# Mutating a minibinder against a Sutterella GIY-YIG nuclease

The target is a GIY-YIG nuclease family protein from Sutterella.

Target sequence: MKLGSLTFKDNYGKTYPFGVYSKNTRFKAVVAIYAFLTTDNHVLYIGQTTDLSTRFNDHHKWNEASRLGFEKIAVCTQVTLLMLDVVERRLIEHYRPRCNELLRP

Starting minibinder: MKPPEDYTDAEIDELAVRVYRLTPRELATLQRTRRRYKARGFSTRDINAFGGEGSYEAFIRQLQDEAAQ

Predicted starting complex, target first:
């Protein structure tokens, strides 16, 4: 169930439209950037996928994020296959999500 | 504007650099991703069409509209 919309931003002045969905939403098979959010929209994890419909089957950060208050999934489908790595890195750099340990300072 | 799937690799790079304000390092990342998919047998046309026609076209249109602001 769609809960709303959020605009994410990077450190280079680009903005990204995200739809916000309940944690139990079933998604279609689409290319996307996604984020795990708390109810007050704190960003806990950012990732990418070429198939959103299966991405959350046994997701490696699901339990960790849930323990930190993860209740919503934000999704941006306005991203091409070639841009996935660039956009994911930009957003991780900007938001520094707790569950993205490789990029946490 | 021609359909997105008919853009050359160079035209896609130029559009991406303009719209996203890519750094040289980020452009290299995009180009490595393209090489990876081409090594798997995907053509430029296949890569540009991935995710569905309407989805890609809507995405490009939205970025062009945003860049015009």
């Amino acid at each position: 169930m769609k809960l709303g919309s959020l605009t994410f931003k990077d450190n280079y002045g680009k903005t990204y439209p995200f739809g916000v969905y309940s944690k139990n939403t079933r998604f279609k098979a689409v290319v996307a950037i996604y984020a795990f959010l708390t109810t007050d929209n704190h960003v806990l994890y950012i990732g990418q996928t070429t198939d959103l419909s299966t991405r959350f089957n046994d997701h490696h950060k699901w339990n960790e994020a849930s323990r930190l208050g993860f209740e919503k999934i934000a999704v941006c489908t306005q991203v091409t296959l070639l841009m996935l790595d660039v956009v994911e890195r930009r957003l991780i750099e900007h938001y520094r999500p707790r569950c993205n340990e490789l990029l946490r300072p | 504007m021609k359909p997105p799937e008919d853009y050359t690799d160079a035209e896609i790079d130029e559009l991406a650099v303009r719209v996203y304000r890519l750094t040289p390092r980020e452009l290299a990342t995009l180009q490595r991703t393209r090489r990876r998919y081409k090594a798997r047998g995907f053509s430029t046309r296949d890569i540009n069409a991935f995710g569905g026609e309407g989805s890609y076209e809507a995405f490009i249109r939205q970025l062009q509209d945003e860049a015009a602001q």

All structures here are computed rather than measured, as is every verdict on whether a mutation strengthens, weakens or preserves binding.

## The binder's first loop and the target helix

Trial 1 makes L22E and R34F in the starting design, the first parent. Binder L22, in the loop after helix 1, grazes target M83, V86 and R90, while R34 in helix 2 rests on target L82. Predicted affinity falls sharply. The variant cannot be placed reliably on the target, so there are no new contacts to read. A charge beside nonpolar M83 and V86 may be costly, but either mutation could be responsible.

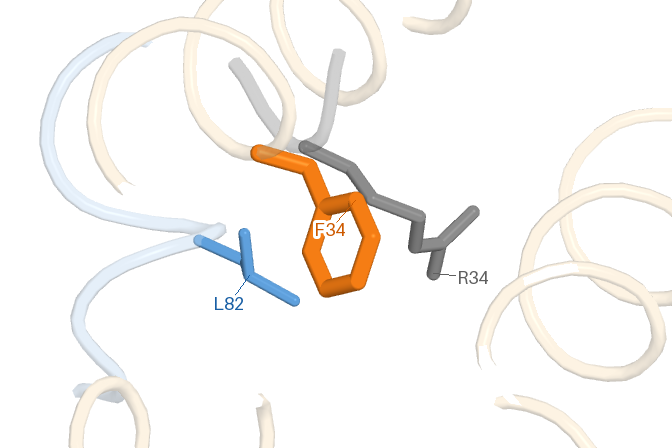
R34F beside target L82, with the old side chain gray, the new one orange and target residues blue, as in all the close-ups. Each close-up shows one of several predicted models, with close polar atoms joined by dashes; the description keeps to bonds found in a majority of the models.

Trial 2 combines Y20F and R21G. Binder Y20 ends helix 1 and lies against target K14, Y16 and M83; R21 hydrogen-bonds to the backbone of target Y12; both make backbone hydrogen bonds to target R90. The variant is expected to be a weaker binder. F20 touches Y16, M83 and R90 but loses K14 and its hydrogen bond, and G21 keeps only the bond to R90. These losses, or glycine's flexibility, may loosen the loop.

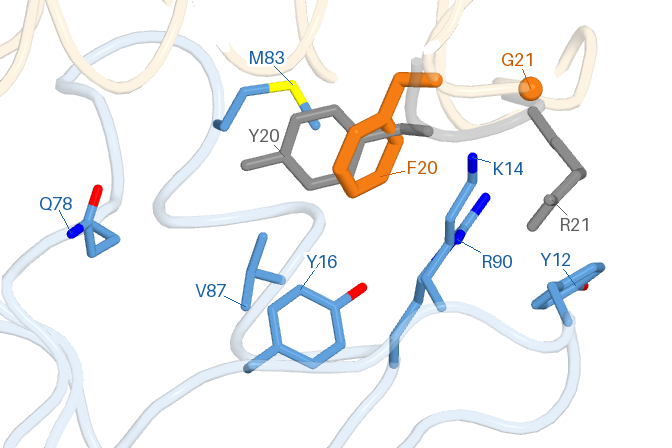
Y20F and R21G among target residues including Y12, K14, Y16, M83 and R90.

In trial 3, R21K and L22N replace the binder's link to target Y12 and the leucine near target M83, V86 and R90. The pair is predicted to impair binding. The binder shifts, K21 loses Y12, N22 no longer reaches M83, and binder Y20 leaves target Y16. Although similar to leucine in size, polar asparagine probably suits this greasy patch less well.

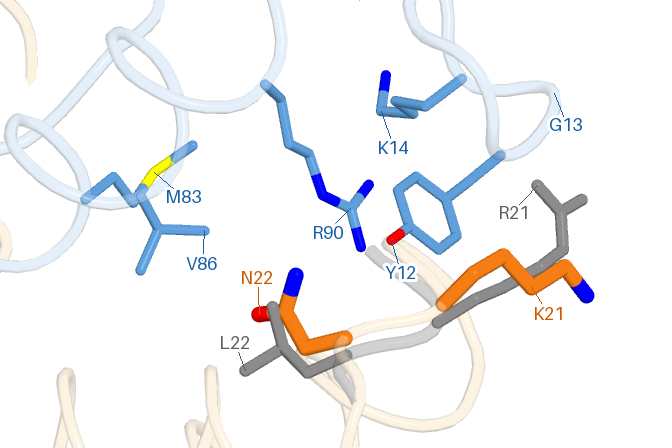
R21K and L22N with target Y12, G13, K14, M83, V86 and R90.

## Around the target's loops, K14 and R90

Trial 4 introduces F50L and E66D. Binder F50, in the loop after helix 3, contacts target V31, T50 and L81, and E66 in helix 4 forms a salt bridge with target K14. Predicted affinity is about the same, and the parent stays. L50 retains only L81 and D66 makes no lasting contact, but binder E53 now meets target V30 and T77, and binder S55 meets target Q78. These gains may offset the losses.

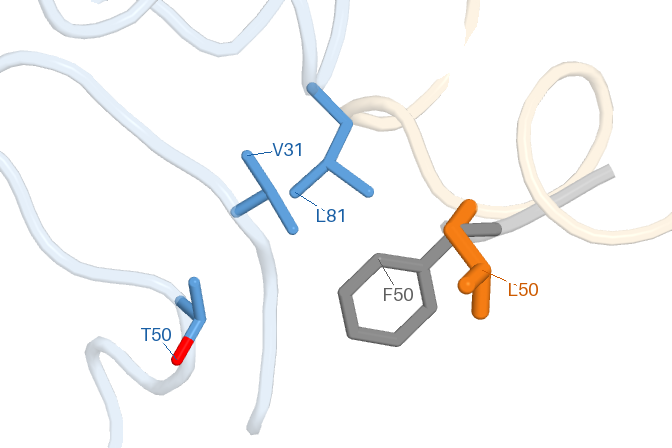
F50L with target V31, T50 and L81.

Trial 5 pairs E26I with L63F. Binder E26 in helix 2 sits against target V86 and forms a salt bridge with target R90, whereas L63 in helix 4 has no consistent partner on the target. This variant underperforms in silico by a wide margin. I26 only brushes V86 and R90, F63 remains unengaged, and binder T23 and T29 lose target Y12 and V86, respectively. Losing the charge pair is a plausible cause, though a bulkier residue 63 could also disturb the binder's fold.

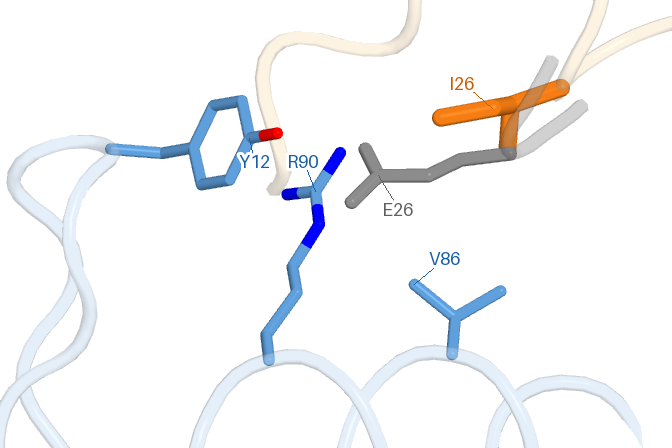
E26I with target Y12, V86 and R90.

Trial 6 tests L22K and F59S. Binder L22 lightly touches target M83, V86 and R90, and F59 in helix 4 covers target V79 and T80. The mutations are predicted to weaken binding greatly, and no dependable bound structure emerges. Lysine would bring positive charge near R90, and serine would remove a broad nonpolar surface, so both are suspects.

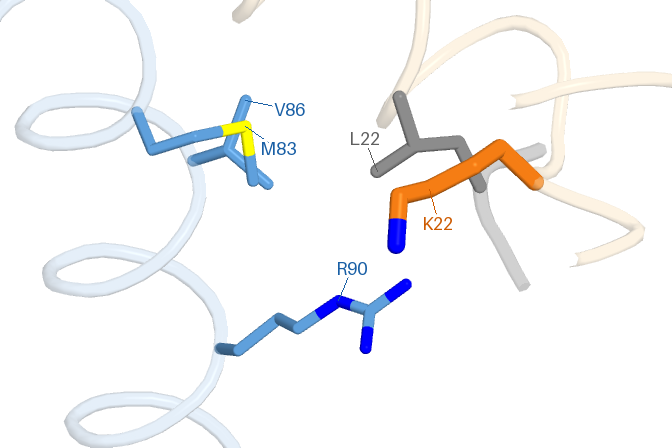
L22K laid onto the parent's pose, with target M83, V86 and R90.

Trial 7 makes A16V and E26D. Binder A16 in helix 1 just reaches target M83, while E26 contacts target V86 and pairs with target R90. Predicted affinity rises, and this variant becomes the parent. In a shifted pose, V16 packs against M83, and D26 keeps V86 while bridging to both R89 and R90 of the target. Binder R21 settles against target Y12, binder R25 leans on R89 despite their like charges, and binder F50 leaves target L81. Fuller packing and more extensive charge pairing could both contribute, since neither mutation is tested alone.

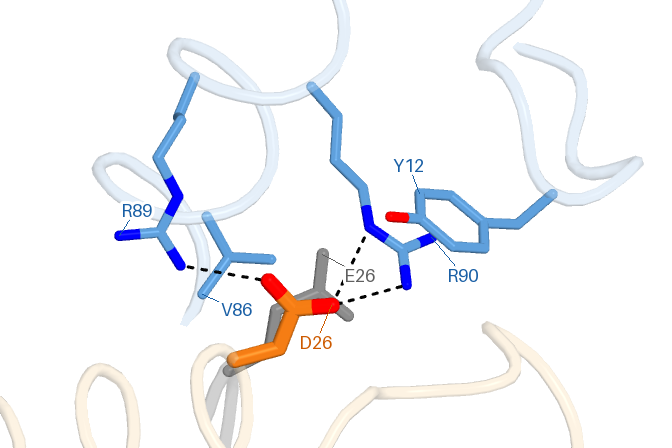
E26D with target Y12, V86, R89 and R90.

## Target Y12 and the L81 to M83 patch

Trial 8 applies R21T and F50Y to the new parent. Binder R21 touches target Y12 and hydrogen-bonds to its backbone, and F50 now lies along target Q78, V79 and T80. Predicted binding is essentially unchanged, so neither mutation is kept. Y50 covers the same residues, suggesting room for a hydroxyl. T21 loses Y12 but preserves the backbone hydrogen bond to target R90, so the arginine side chain appears dispensable.

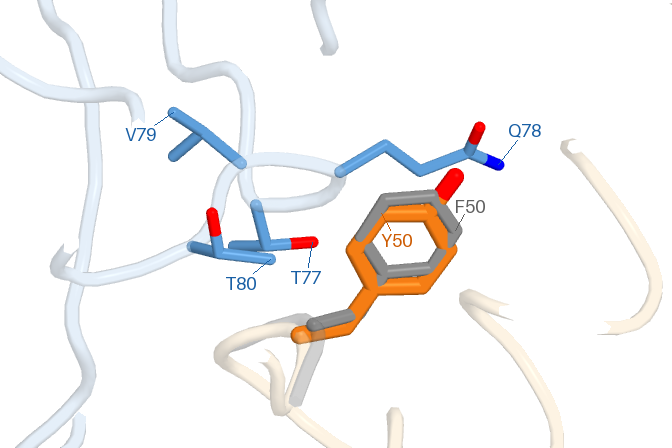
F50Y with target T77, Q78, V79 and T80.

Trial 9 brings R21V and L30Y, changing the binder's contact with target Y12 and a helix 2 leucine that rests on target L82. The variant performs much like the parent in silico and is set aside. V21 keeps only the backbone bond to target R90, while Y30 spans target L82 and M83. Both mutations may be nearly neutral, or their effects may cancel.

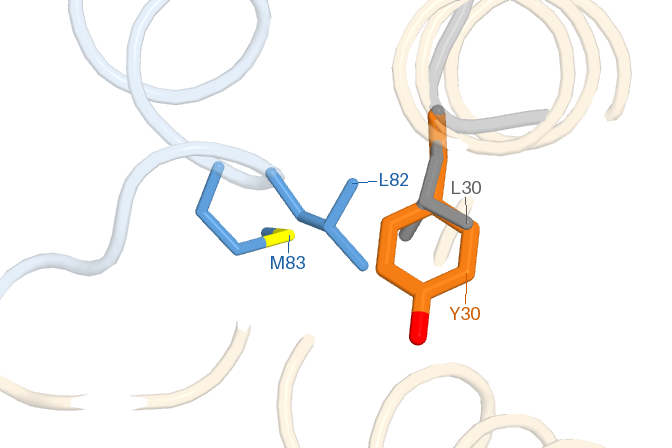
L30Y with target L82 and M83.

In trial 10 the mutations are R34D and F42M. Binder R34 contacts target L82, and F42, in the loop after helix 2, contacts target L81. Predicted affinity holds roughly steady, leaving the parent in place. D34 only skims L82, M42 still packs against L81, and binder E66 gains packing with target K14. Methionine seems an adequate nonpolar substitute, and the tolerated charge reversal suggests that position 34 need not be positive.

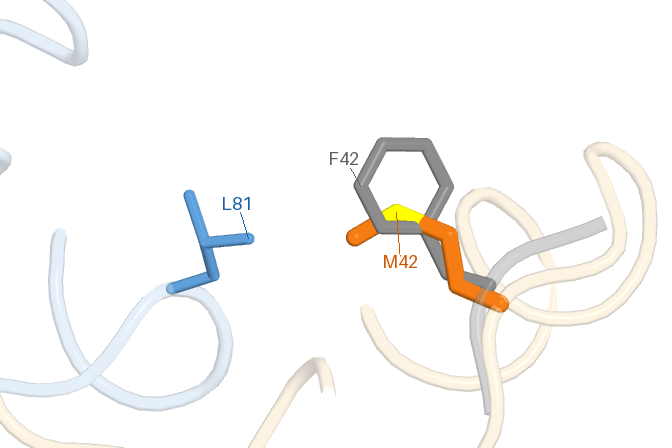
F42M beside target L81.

Trial 11 joins V19P to L22E. Binder V19, late in helix 1, has a glancing contact with target K14, as L22 does with target M83, V86 and R90. The result is expected to be a much weaker binder. Its placement on the target is too uncertain to interpret. Proline lacks the amide hydrogen used in helical hydrogen bonds and may distort helix 1, but the similar result in trial 1 also casts suspicion on L22E.

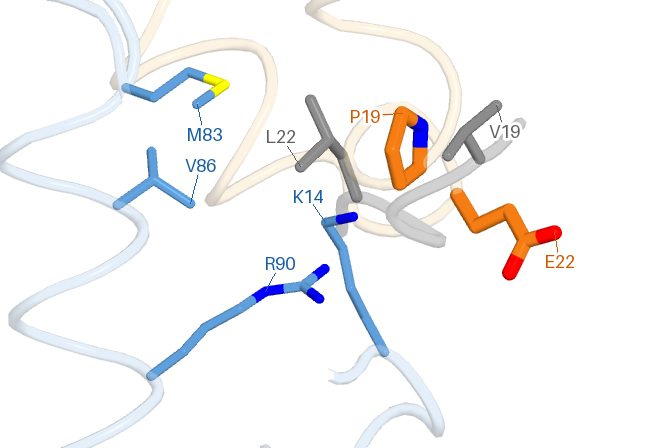
L22E and V19P with target K14, M83, V86 and R90.

Trial 12 combines F42M with D46E. Binder F42 lies against target L81, which D46 in helix 3 scarcely reaches. There is little change in predicted affinity, and the parent is retained. Each new residue meets L81 much as the old one does, although binder I47 loses its packing against target L82. Preserving nonpolar character at 42 and charge at 46 probably keeps the disturbance small.

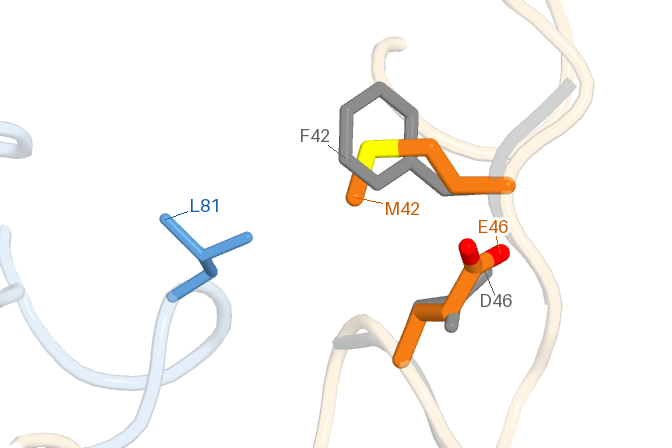
F42M and D46E around target L81.

## The binder's loops along target T77 to R90

Trial 13 makes L22Q and F50S. Binder L22 sits at the edge of target M83, V86 and R90, and F50 covers target Q78, V79 and T80. Predicted affinity falls steeply. Q22 keeps the same faint contacts, but S50 only grazes target T77, V79 and T80, and a new hydrogen bond from binder Q62 to target Q78 does not compensate. Loss of the ring's packing is a likely cause, possibly compounded by polarity at 22.

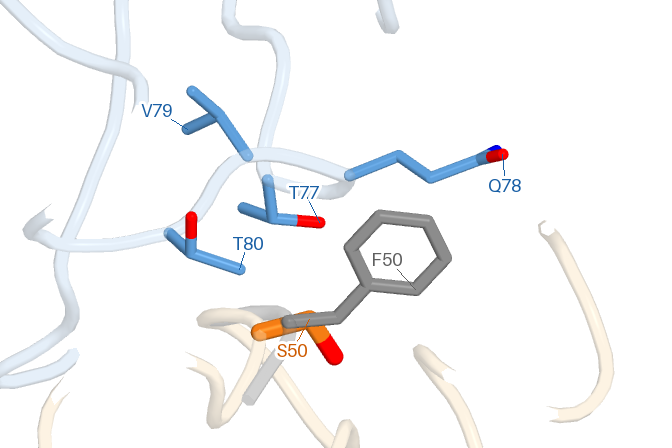
F50S with target T77, Q78, V79 and T80.

Trial 14 tests Y20F and G51P. Binder Y20 contacts target K14, Y16, M83 and R90, while loop residue G51 makes backbone-to-backbone hydrogen bonds with target T77 and V79. The variant underperforms in silico. F20 preserves the tyrosine's contacts, whereas P51 loses the backbone bonds and touches target V31 instead. This points toward proline, which cannot donate a backbone hydrogen bond, without clearing Y20F.

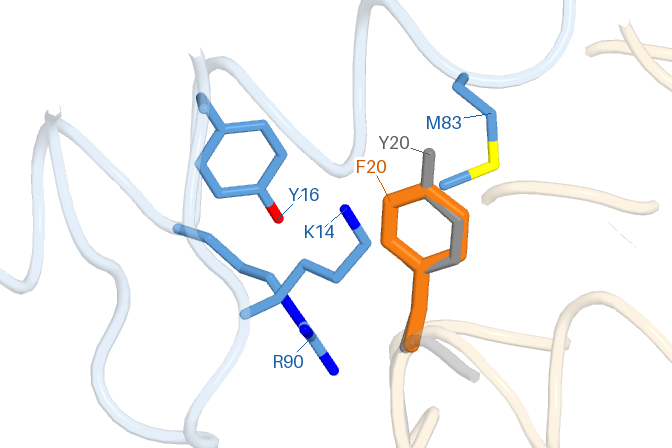
Y20F with target K14, Y16, M83 and R90.

Trial 15 introduces R21H and D46F, where binder R21 engages target Y12 and D46 lightly touches target L81. Binding is predicted to stay about level, and the mutations are not carried forward. H21 keeps the packing against Y12 and the backbone bond to target R90, but not the hydrogen bond to Y12. F46 settles on L81 as binder F42 leaves it, apparently trading one aromatic contact for another.

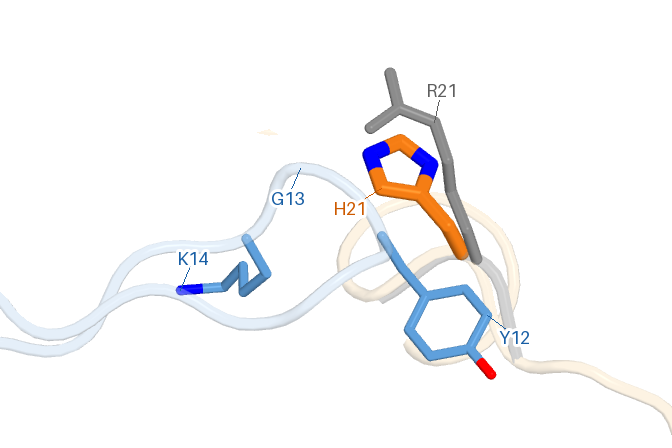
R21H with target Y12, G13 and K14.

Trial 16 places aromatic rings at two binder sites, L22W and R34Y. L22 is in slight contact with target M83, V86 and R90, and R34 rests on target L82. The pair is predicted to weaken binding. W22 packs more fully against those neighbours, but binder V16 loses M83, binder R21 loses its packing with target Y12, and Y34 hardly reaches L82. Tryptophan may be too bulky, gaining contacts at the expense of nearby residues.

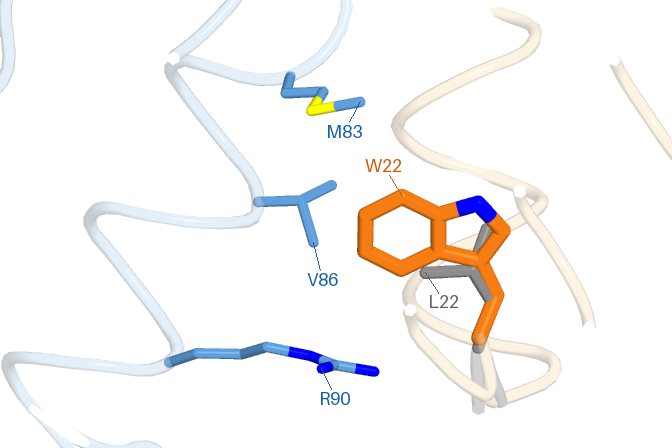
L22W with target M83, V86 and R90.

## Target L82, M83 and the neighbouring loop

Trial 17 pairs E14R with L30A. Binder E14 in helix 1 has no sustained contact with the target, and L30 lies against target L82. This variant outperforms the parent in silico and takes its place. R14 stays off the interface and A30 still contacts L82, while binder L22 now packs against target M83 and binder Q62 hydrogen-bonds to target Q78. A smaller residue 30 may let the surfaces settle together, but tyrosine is tolerated there in trial 9, so size alone is no explanation. An indirect effect of E14R is also possible.

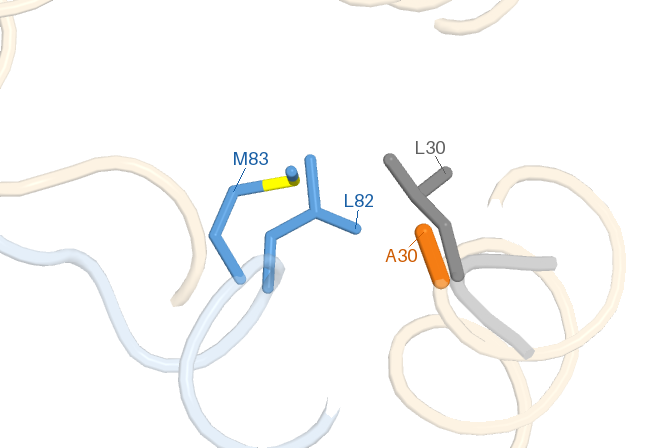
L30A with target L82 and M83.

Trial 18 makes Y20F and G51P in this new parent. Binder Y20 still meets target K14, Y16, M83 and R90, and G51 still pairs with the backbone of target T77 and V79. Predicted affinity falls. F20 keeps its partners, but P51 exchanges the backbone bonds for packing against target V30 and T77, and binder Q62 loses its bond to target Q78. As in trial 14, disrupted backbone pairing seems the likelier cause.

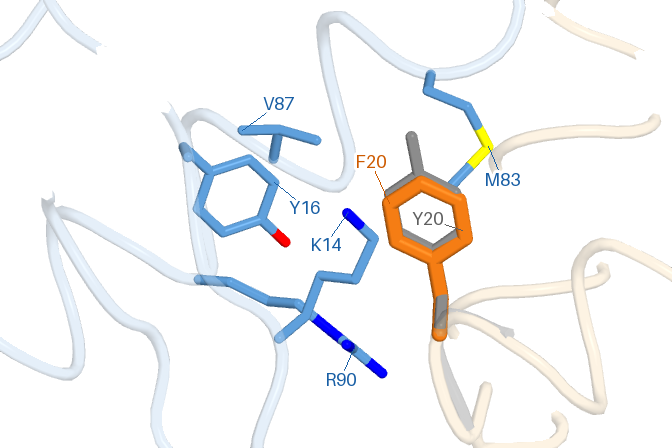
Y20F with target K14, Y16, M83, V87 and R90.

Trial 19 combines L22E and F50S. Binder L22 now rests on target M83, and F50 lies along target Q78, V79 and T80. Together the mutations are predicted to impair binding severely. E22 makes only marginal contact with target M83 and R90, as does S50 with target T77, V79 and T80. Both replace nonpolar packing with a group that prefers water, so both may contribute.

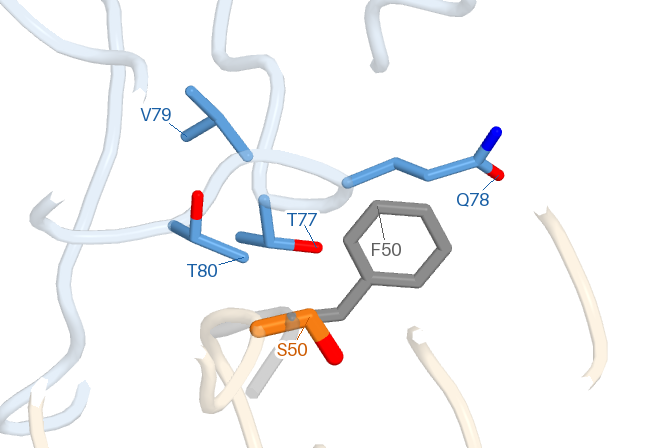
F50S near target T77, Q78, V79 and T80.

## The whole interface

The best design overall comes from trial 17 and carries E14R, A16V, E26D and L30A. It is expected to be a much stronger binder than the starting design, and its interface is modelled with confidence.

Final sequence: MKPPEDYTDAEIDRLVVRVYRLTPRDLATAQRTRRRYKARGFSTRDINAFGGEGSYEAFIRQLQDEAAQ

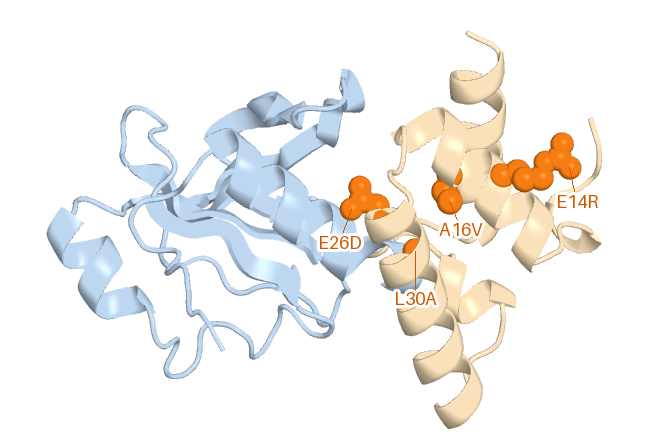
The final complex, with the target pale blue, the binder pale orange and side chains that differ from the start as orange spheres.

The predictions favor a binder that covers the nonpolar face of the target helix. Binder Y37 and F42 meet target L81; binder A30, T33, R34 and I47 meet target L82; and binder Y20 and L22 meet target M83. Leucine is the preferred residue at binder position 22: every variant with a charged, polar or larger residue there fares worse, though always alongside another mutation. An acidic residue at binder position 26 suits target R89 and R90, with aspartate favored in combination with binder V16, just as A30 is favored in combination with R14.

Along target T77 to T80, the predictions favor a sizeable hydrophobic or aromatic side chain at binder position 50, glycine at 51 for backbone pairing, and keeping F59. Tyrosine is the safer choice at 20, although Y20F is never tested alone. Binder positions 21, 34, 42, 46 and 66 each accept some substitutions at little predicted cost. The changes to avoid, all judged from paired mutations, are replacing L22, removing the acid at 26, putting serine at 50 or 59, and placing proline at 19 or 51.